# Changes to a nanobody designed against a Chthonomonas PEP-CTERM protein-sorting domain

The target is a PEP-CTERM protein-sorting domain from Chthonomonas, and the sequence used may be one domain of a larger protein. The site comprises β-strands, adjoining loops and short helical segments, and mixes acidic, small polar and hydrophobic residues.

Target sequence: MRRFPVTVRSALATTVVAGGLWLLGGNVSKAQLNFTLANSSPHVPVGTTFQFFATLTNTDPNNSISLDSDSFTYTDPNAASNFTDNFANTPLTLNPSGQSGDSWTGDLFDVTVPANYVPGTVYTGSYTINFTDNGVSSSVTQNFSVTVASNASTPELSSLLGLGLLVTGGVWSYRRHRRYEVVED

Starting binder, a 125-residue nanobody: QVQLVESGGGSVQAGGSLRLSCAASGKTSSIIMMGWFRQAPGKEREGVAALRTDNGNTYYADSVKGRFTVSLDNAKNTVYLQMNSLKPEDTALYYCAALVQSDITGGYRESKYYWGQGTQVTVSA

Computed backbone of the complex, before any changes:
């Protein structure tokens, strides 16, 4: 699809006007998509699945951002079974900063730790989102890790309750996301 | 790696019906969602209806709920959009889209939208 053309390089346009010149200090923000993970380094009990909640925020006050693709790496040799990519939960676009729909919070990917995994083992990864802002393609990456924890007599209950109760903001945002629930149930 | 071909667009008077089809070919087993988007002149592209291929769940934009139905024929790798009770504001270029997820190789995977060329729907008053 030609819809997403090669980025046209814009030379810095310096305009010199008789009687004085300013380069506007508001030249383009470099970080147009803010990407955060609620917990980038969880301890995950064997036999359980952890949901990586993320917040994506358009910081460009003038343009929408399209969320074009993702990619990830993950060091678990069994990532094909243990990594669930939920990029389909994200909206196609984020509206300009300050408008409704300028952010999304939700379950971006899951990691399953099988029951036979060895406590203390650490797996690492990265998650990259490719996006377009005003015709310019860019990417943003978050690194994460998973530390395998021993199975559960609920040693992590306070953590899980804290995450669930404190992160309910993502769940509470259902009204803000209904326009972009193309891929949700 | 995935090709999408839309058909079924055309002109119809308000209150009429059209059925759009989108046939997918190529590595169709990698498709995790199919759906329909539209773009009217001077507007941004917006989602209309989508269907997840892993669980069959559907989504509809509020403006089309109760009038449009998305469905999938797995045997033909074809998604349909049945559009009933059409209104002039439904006039747009309608795109089929598929979210395609690669196999994991070397601990790496990507997902990417693929788009059809679009089919025009025109609804006259």

All structures and outcomes described here are computed, and none is measured. Numbering is sequential along each chain and follows no antibody scheme.

In the starting model, the binder's third complementarity-determining region (CDR3) pairs backbone to backbone with target Asp70, Phe72 and Tyr74. Binder Phe37, Tyr113 and Trp115 gather around target Leu92. Each round modifies the running best, which is initially this design.

## Round 1: p.Thr58Asn/p.Tyr108Ile

Binder Thr58, in CDR2, has no stable target contact, while Tyr108, in CDR3, rests against target Ser71. With p.Thr58Asn/p.Tyr108Ile, predicted binding goes down.

The variant cannot be placed reliably on the target and is dropped. Isoleucine may be a poor substitute for the broad aromatic ring, but the two changes are not tested separately.

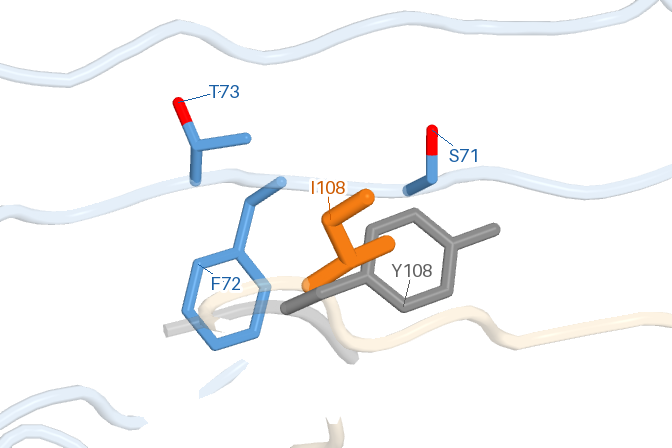
Binder change p.Tyr108Ile near target Ser71, Phe72 and Thr73, with the old side chain gray, the new one orange and target residues blue. In every panel, a dashed line is a polar contact in that particular model; the discussion ignores those that don't recur across predictions.

## Round 2: p.Gly107Asp

Binder Gly107, in CDR3, shares a backbone hydrogen bond with target Tyr74. The computed verdict on p.Gly107Asp is that binding is greatly worsened.

No dependable model of the complex emerges, and glycine stays. One possible cause is repulsion between the new carboxylate and nearby target Asp76.

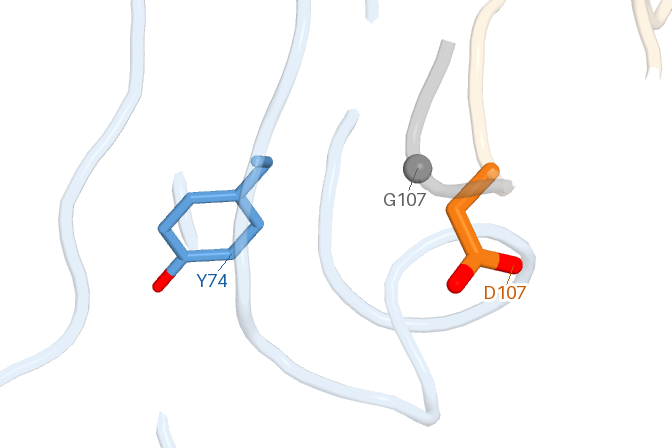
Binder change p.Gly107Asp beside target Tyr74.

## Round 3: p.Gly107Ser/p.Ser111Arg

Both binder positions lie in CDR3. Gly107 pairs with target Tyr74, while Ser111 pairs with the backbone of target Asp70 and also hydrogen-bonds to the side chains of target Asp70 and Asp85. The binder is modified through p.Gly107Ser/p.Ser111Arg, and its predicted affinity falls.

The binding geometry is uncertain, and neither change is kept. Arginine may be too long for serine's close polar contacts despite its complementary charge, although position 107 could also contribute.

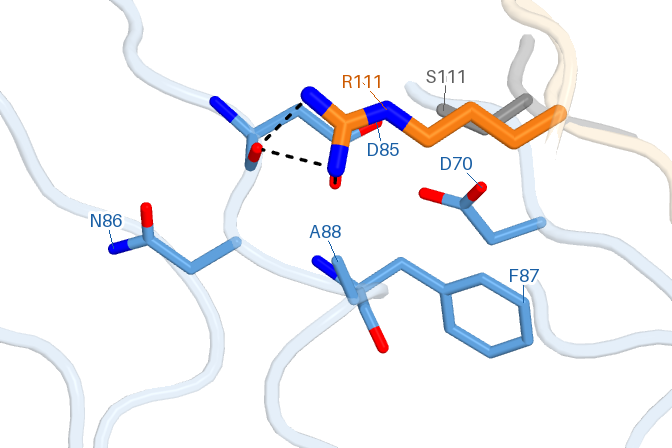
Binder change p.Ser111Arg with target Asp70, Asp85 and Phe87.

## Round 4: p.Tyr113Pro

Binder Tyr113, late in CDR3, lies against target Leu92. Variant p.Tyr113Pro is predicted to be roughly affinity-preserving.

Proline makes no lasting contact, and the binder shifts. Its Ala50 and Arg52 reach target Leu92 and Ala88, respectively, while its Leu99 leaves target Ala88 and its Ser111 loses the bond to target Asp85. These gains and losses plausibly cancel. The running best keeps tyrosine.

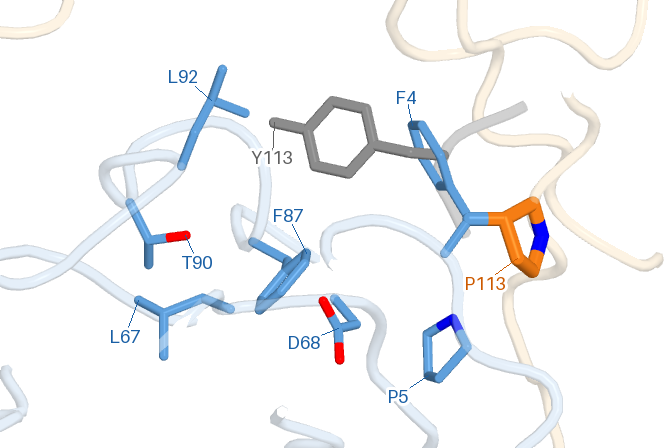
Binder change p.Tyr113Pro with target Leu67, Asp68, Phe87 and Leu92.

## Round 5: p.Tyr113Phe

This change removes only the hydroxyl from binder Tyr113, which contacts target Leu92. Modelled affinity for the target after p.Tyr113Phe is sharply reduced.

The variant has no well-defined placement and is discarded. A role for the hydroxyl is conceivable, yet proline also lacks it and is tolerated in a shifted arrangement. The contacts do not explain the difference.

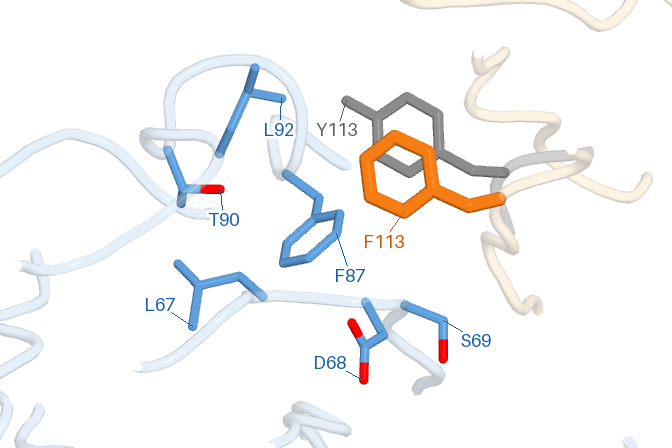
Binder change p.Tyr113Phe with target Leu67, Asp68, Thr90 and Leu92.

## Round 6: p.Asn57Ile/p.Tyr113Leu

Binder Asn57, in CDR2, only grazes target Asp185, and binder Tyr113 sits on target Leu92. Where p.Asn57Ile/p.Tyr113Leu is made, predicted affinity drops steeply.

New contacts cannot be assigned with confidence, and the pair is rejected. As with phenylalanine, hydrophobicity alone appears insufficient at position 113, though the CDR2 change may share responsibility.

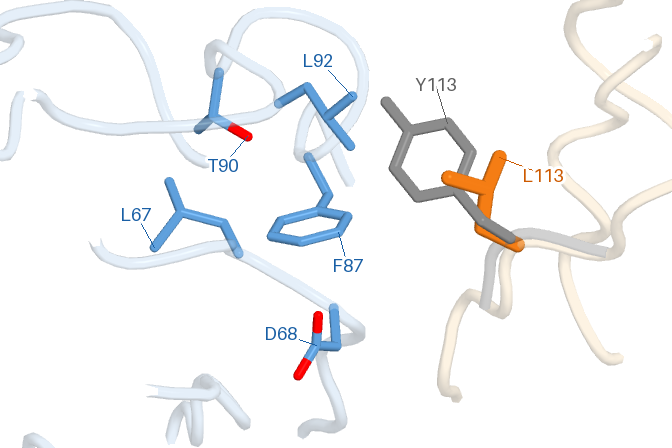
Binder change p.Tyr113Leu, superimposed on the earlier design's pose, with target Leu67, Phe87 and Leu92.

## Round 7: p.Ser111Asn

Binder Ser111 hydrogen-bonds to target Asp70 and Asp85. With p.Ser111Asn, computed binding goes down.

The complex is no longer modelled convincingly, so serine stays. Asparagine can also donate hydrogen bonds, which suggests that serine's small size and short reach matter as well as its polarity.

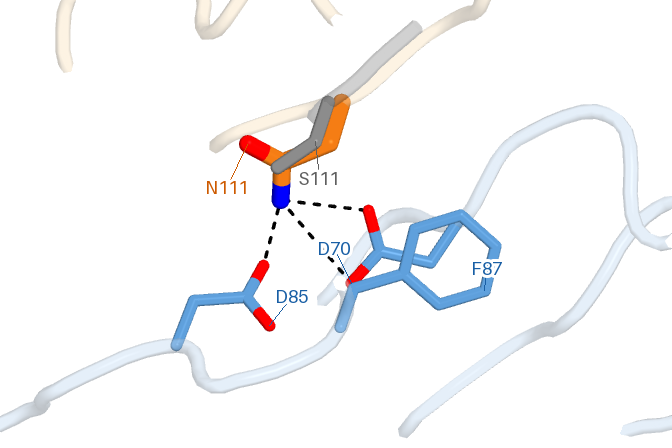
Binder change p.Ser111Asn with target Asp70, Asp85 and Phe87.

## Round 8: p.Gly107Lys

Binder Gly107 meets target Tyr74 through the backbone alone. The predicted verdict on p.Gly107Lys is that binding is about steady.

Lysine keeps that bond and adds no contact of its own. The binder moves, so that its Arg109 bonds to the backbone of target Ala80 and Phe83 and its Ser111 touches target Phe87, while its Ile104 leaves target Phe72, Ala79 and Ala80. Position 107 thus seems to have room for a long side chain. The change is not carried forward.

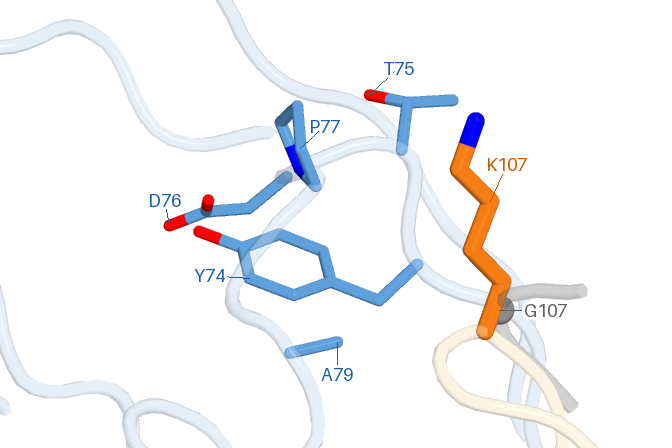
Binder change p.Gly107Lys with target Tyr74, Thr75, Asp76 and Pro77.

## Round 9: p.Ile104Leu

Binder Ile104, in CDR3, covers a hydrophobic patch formed by target Phe72, Ala79 and Ala80. The binder is modified through p.Ile104Leu, and its expected affinity holds roughly steady.

Leucine covers the same patch, as is reasonable for an equally nonpolar isomer. Elsewhere, binder Glu44 loses its hydrogen bond to target Ser64. The running best retains isoleucine.

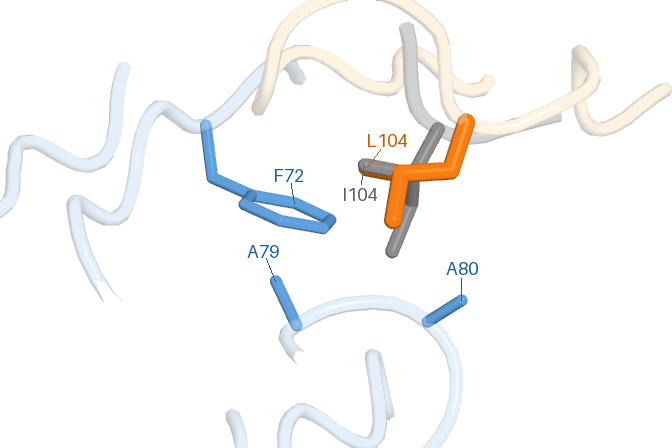
Binder change p.Ile104Leu with target Phe72, Ala79 and Ala80.

## Round 10: p.Ile104Leu/p.Ser111Tyr

Binder Ile104 contacts target Phe72, Ala79 and Ala80, and binder Ser111 bridges target Asp70 and Asp85. Variant p.Ile104Leu/p.Ser111Tyr is predicted to be strongly affinity-lowering.

It yields no trustworthy bound structure and is set aside. Because p.Ile104Leu alone is about neutral, tyrosine is the likely cause, probably because its ring crowds a space suited to serine.

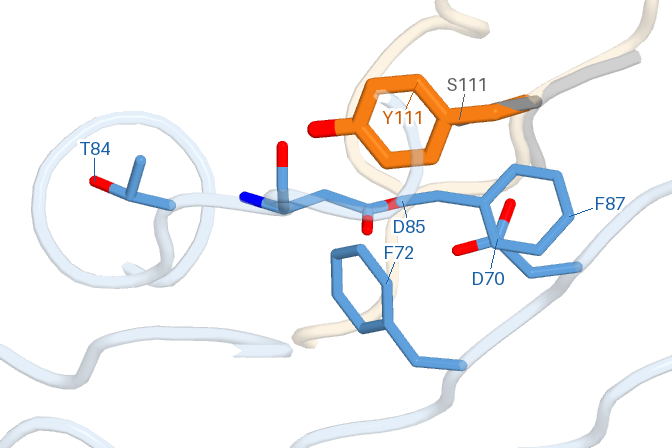
Binder change p.Ser111Tyr, superimposed on the earlier design's pose, with target Asp70, Phe72, Asp85 and Phe87.

## Round 11: p.Ile104Glu/p.Glu110Thr

Binder Ile104 occupies the patch around target Phe72, while binder Glu110, also in CDR3, leans on target Ser71. Computed affinity after p.Ile104Glu/p.Glu110Thr is essentially unchanged.

Binder Glu104 finds no steady partner, and Thr110 touches target Asp70 and Ser71. The binder repositions, losing its backbone bonds to target Phe72 and Tyr74, while its Ile32, Glu44 and Tyr108 gain contact with target Ala88, Asn63 and Phe72, respectively. These gains may offset the losses. Neither change is adopted.

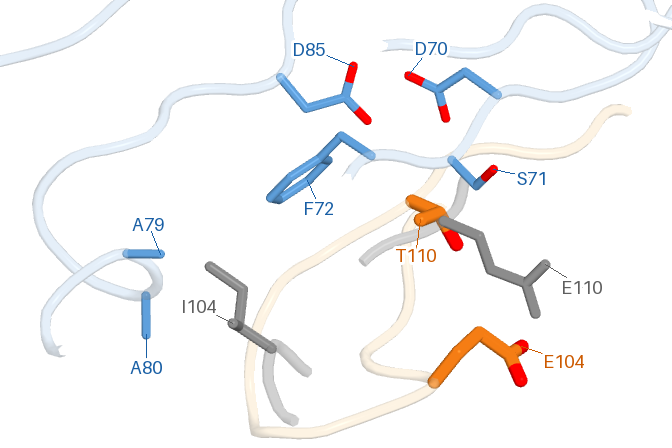
Binder changes p.Ile104Glu/p.Glu110Thr with target Asp70, Ser71, Phe72, Ala79 and Ala80.

## Round 12: p.Tyr59Gln/p.Gly107Gln

Binder Tyr59, in CDR2, has no consistent target contact, and binder Gly107 has only its backbone bond to target Tyr74. Where p.Tyr59Gln/p.Gly107Gln is made, predicted affinity climbs steeply, and this variant becomes the running best.

Binder Gln107 keeps the backbone bond, lies along target Tyr74, Thr75, Asp76 and Pro77, and hydrogen-bonds to the Thr75 backbone. Binder Gln59 merely brushes target Thr90, Pro91 and Leu92. As the binder shifts, its Glu44, Ala50 and Arg52 engage the target's Ser64 backbone, Leu92 and Ala88, respectively, while its Ile104 leaves target Phe72 and Ala79.

The contacts suggest that a long, neutral amide at position 107 suits this target loop, but this round does not separate the two changes.

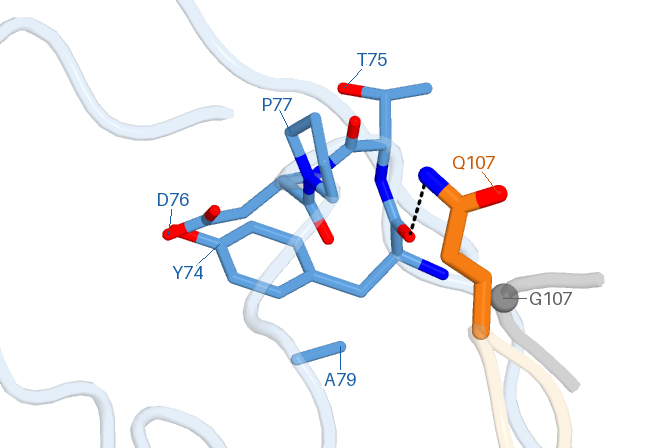
Binder change p.Gly107Gln with target Tyr74, Thr75, Asp76 and Pro77.

## Round 13: p.Met33Arg

Binder Met33, in CDR1, makes only glancing contact with target Ala88 and Leu92. With p.Met33Arg, modelled binding goes up, and the change joins the running best.

Arginine rests on target Ala88 and hydrogen-bonds to the backbone of target Ala88 and Thr90. Its guanidinium group can donate to carbonyl oxygens, which methionine's side chain cannot, and this probably underlies the gain. Further hydrogen bonds appear from binder Gly47, Gln59 and Asp62 to target Thr93, Asn89 and Ser100, respectively.

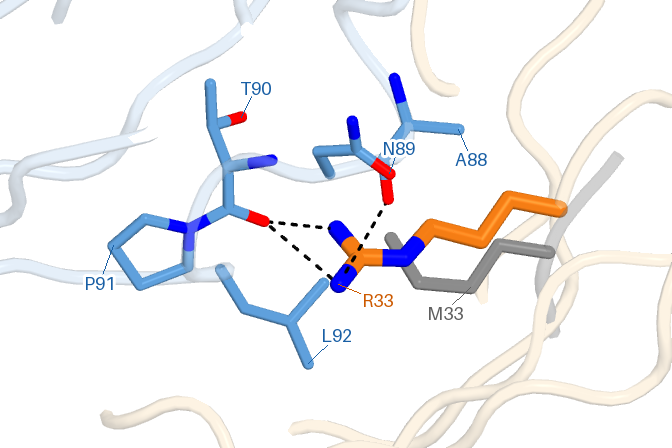
Binder change p.Met33Arg with target Ala88, Asn89, Thr90 and Leu92.

## Round 14: p.Gln59Tyr

Binder Gln59 now hydrogen-bonds to the backbone of target Asn89, and this change restores the starting residue. The computed verdict on p.Gln59Tyr is that binding is improved, so tyrosine is carried forward.

The ring now lies against target Pro91 and Leu92, contacts it lacks in the starting model, while binder Phe37 loses touch with target Thr93. In the shifted arrangement, covering this nonpolar surface appears more useful than the hydrogen bond. The result also points to Gln107 as the source of the gain in round 12, although Arg33 has since altered the context.

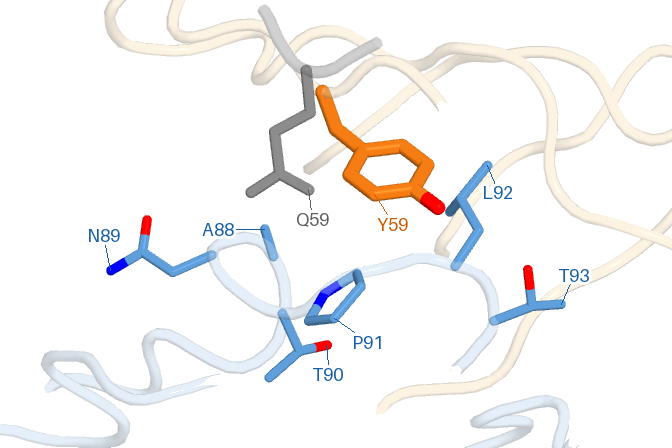
Binder change p.Gln59Tyr with target Asn89, Pro91 and Leu92.

## Round 15: p.Arg109Asn

Binder Arg109, in CDR3, rests on target Phe72 and pairs with its backbone. The binder is modified through p.Arg109Asn, and its predicted affinity holds about steady.

Asparagine keeps both interactions, which suggests that neither arginine's charge nor its length is needed. The running best is unchanged.

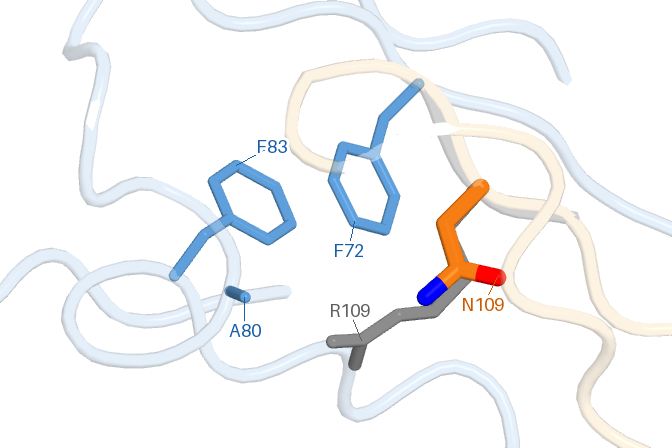
Binder change p.Arg109Asn with target Phe72, Ala80 and Phe83.

## Round 16: p.Arg109Leu

Here a nonpolar residue replaces binder Arg109, the partner of target Phe72. Variant p.Arg109Leu is computed to be broadly affinity-preserving.

Both interactions again persist, although binder Gln107 loses its packing against target Tyr74. Tolerance of charged, polar and nonpolar residues implies that position 109 acts largely through its backbone. Arginine remains in the running best.

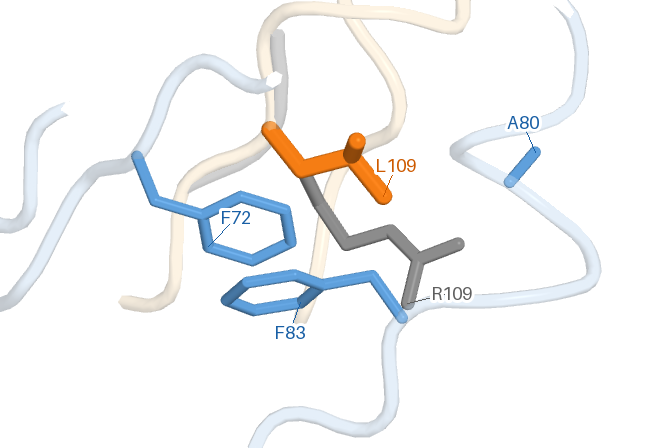
Binder change p.Arg109Leu with target Phe72, Ala80 and Phe83.

## Round 17: p.Tyr59Ser

Binder Tyr59 covers target Pro91 and Leu92. Predicted affinity for the target after p.Tyr59Ser is reduced.

Serine makes no stable contact, probably because it is too short to reach this surface. A new contact between binder Ile32 and target Ala88 apparently does not compensate, and tyrosine stays.

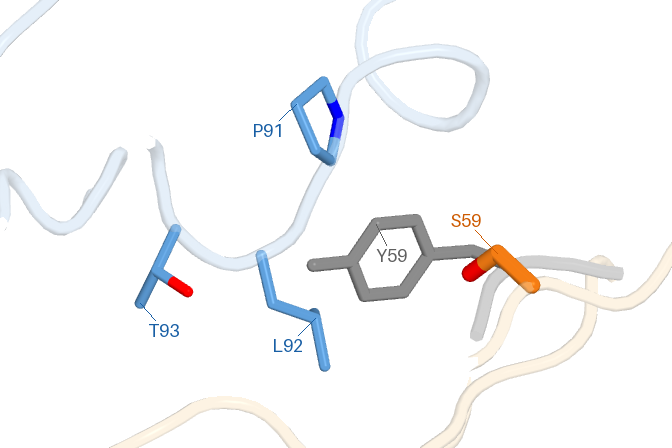
Binder change p.Tyr59Ser with target Pro91, Leu92 and Thr93.

## The resulting design: p.Met33Arg/p.Gly107Gln

The best design overall comes from round 14. It differs from the start only by p.Met33Arg/p.Gly107Gln and is predicted to bind far better, with a confidently modelled interface.

Final sequence: QVQLVESGGGSVQAGGSLRLSCAASGKTSSIIRMGWFRQAPGKEREGVAALRTDNGNTYYADSVKGRFTVSLDNAKNTVYLQMNSLKPEDTALYYCAALVQSDITGQYRESKYYWGQGTQVTVSA

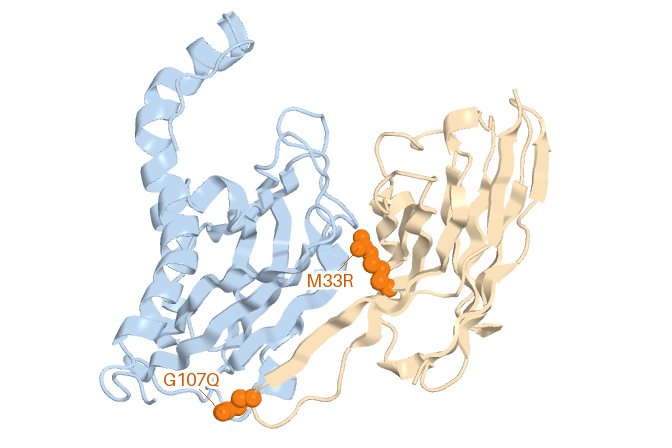
The whole final complex, with the target pale blue, the binder pale orange and the side chains from p.Met33Arg/p.Gly107Gln as orange spheres.

## What this target wants from a binder

The predictions favor a CDR3 that runs along the target strand, with binder positions 107, 109, 111 and 113 pairing with the backbone of target Tyr74, Phe72, Asp70 and Asp68, respectively. Within it, they favor a long, neutral glutamine at 107 against the adjoining target loop, a small serine at 111 between target Asp70 and Asp85, and tyrosine at 113 beside target Leu92.

Outside CDR3, they favor arginine at binder position 33 to bond with the backbone of target Ala88 and Thr90. With Arg33 and Gln107 in place, tyrosine is preferred at 59 to cover target Pro91 and Leu92. Binder positions 104 and 109 appear permissive, though no replacement tried there brings a gain.

The predictions argue against aspartate at binder position 107, larger side chains at 111, phenylalanine and possibly leucine at 113, and a short polar residue at 59.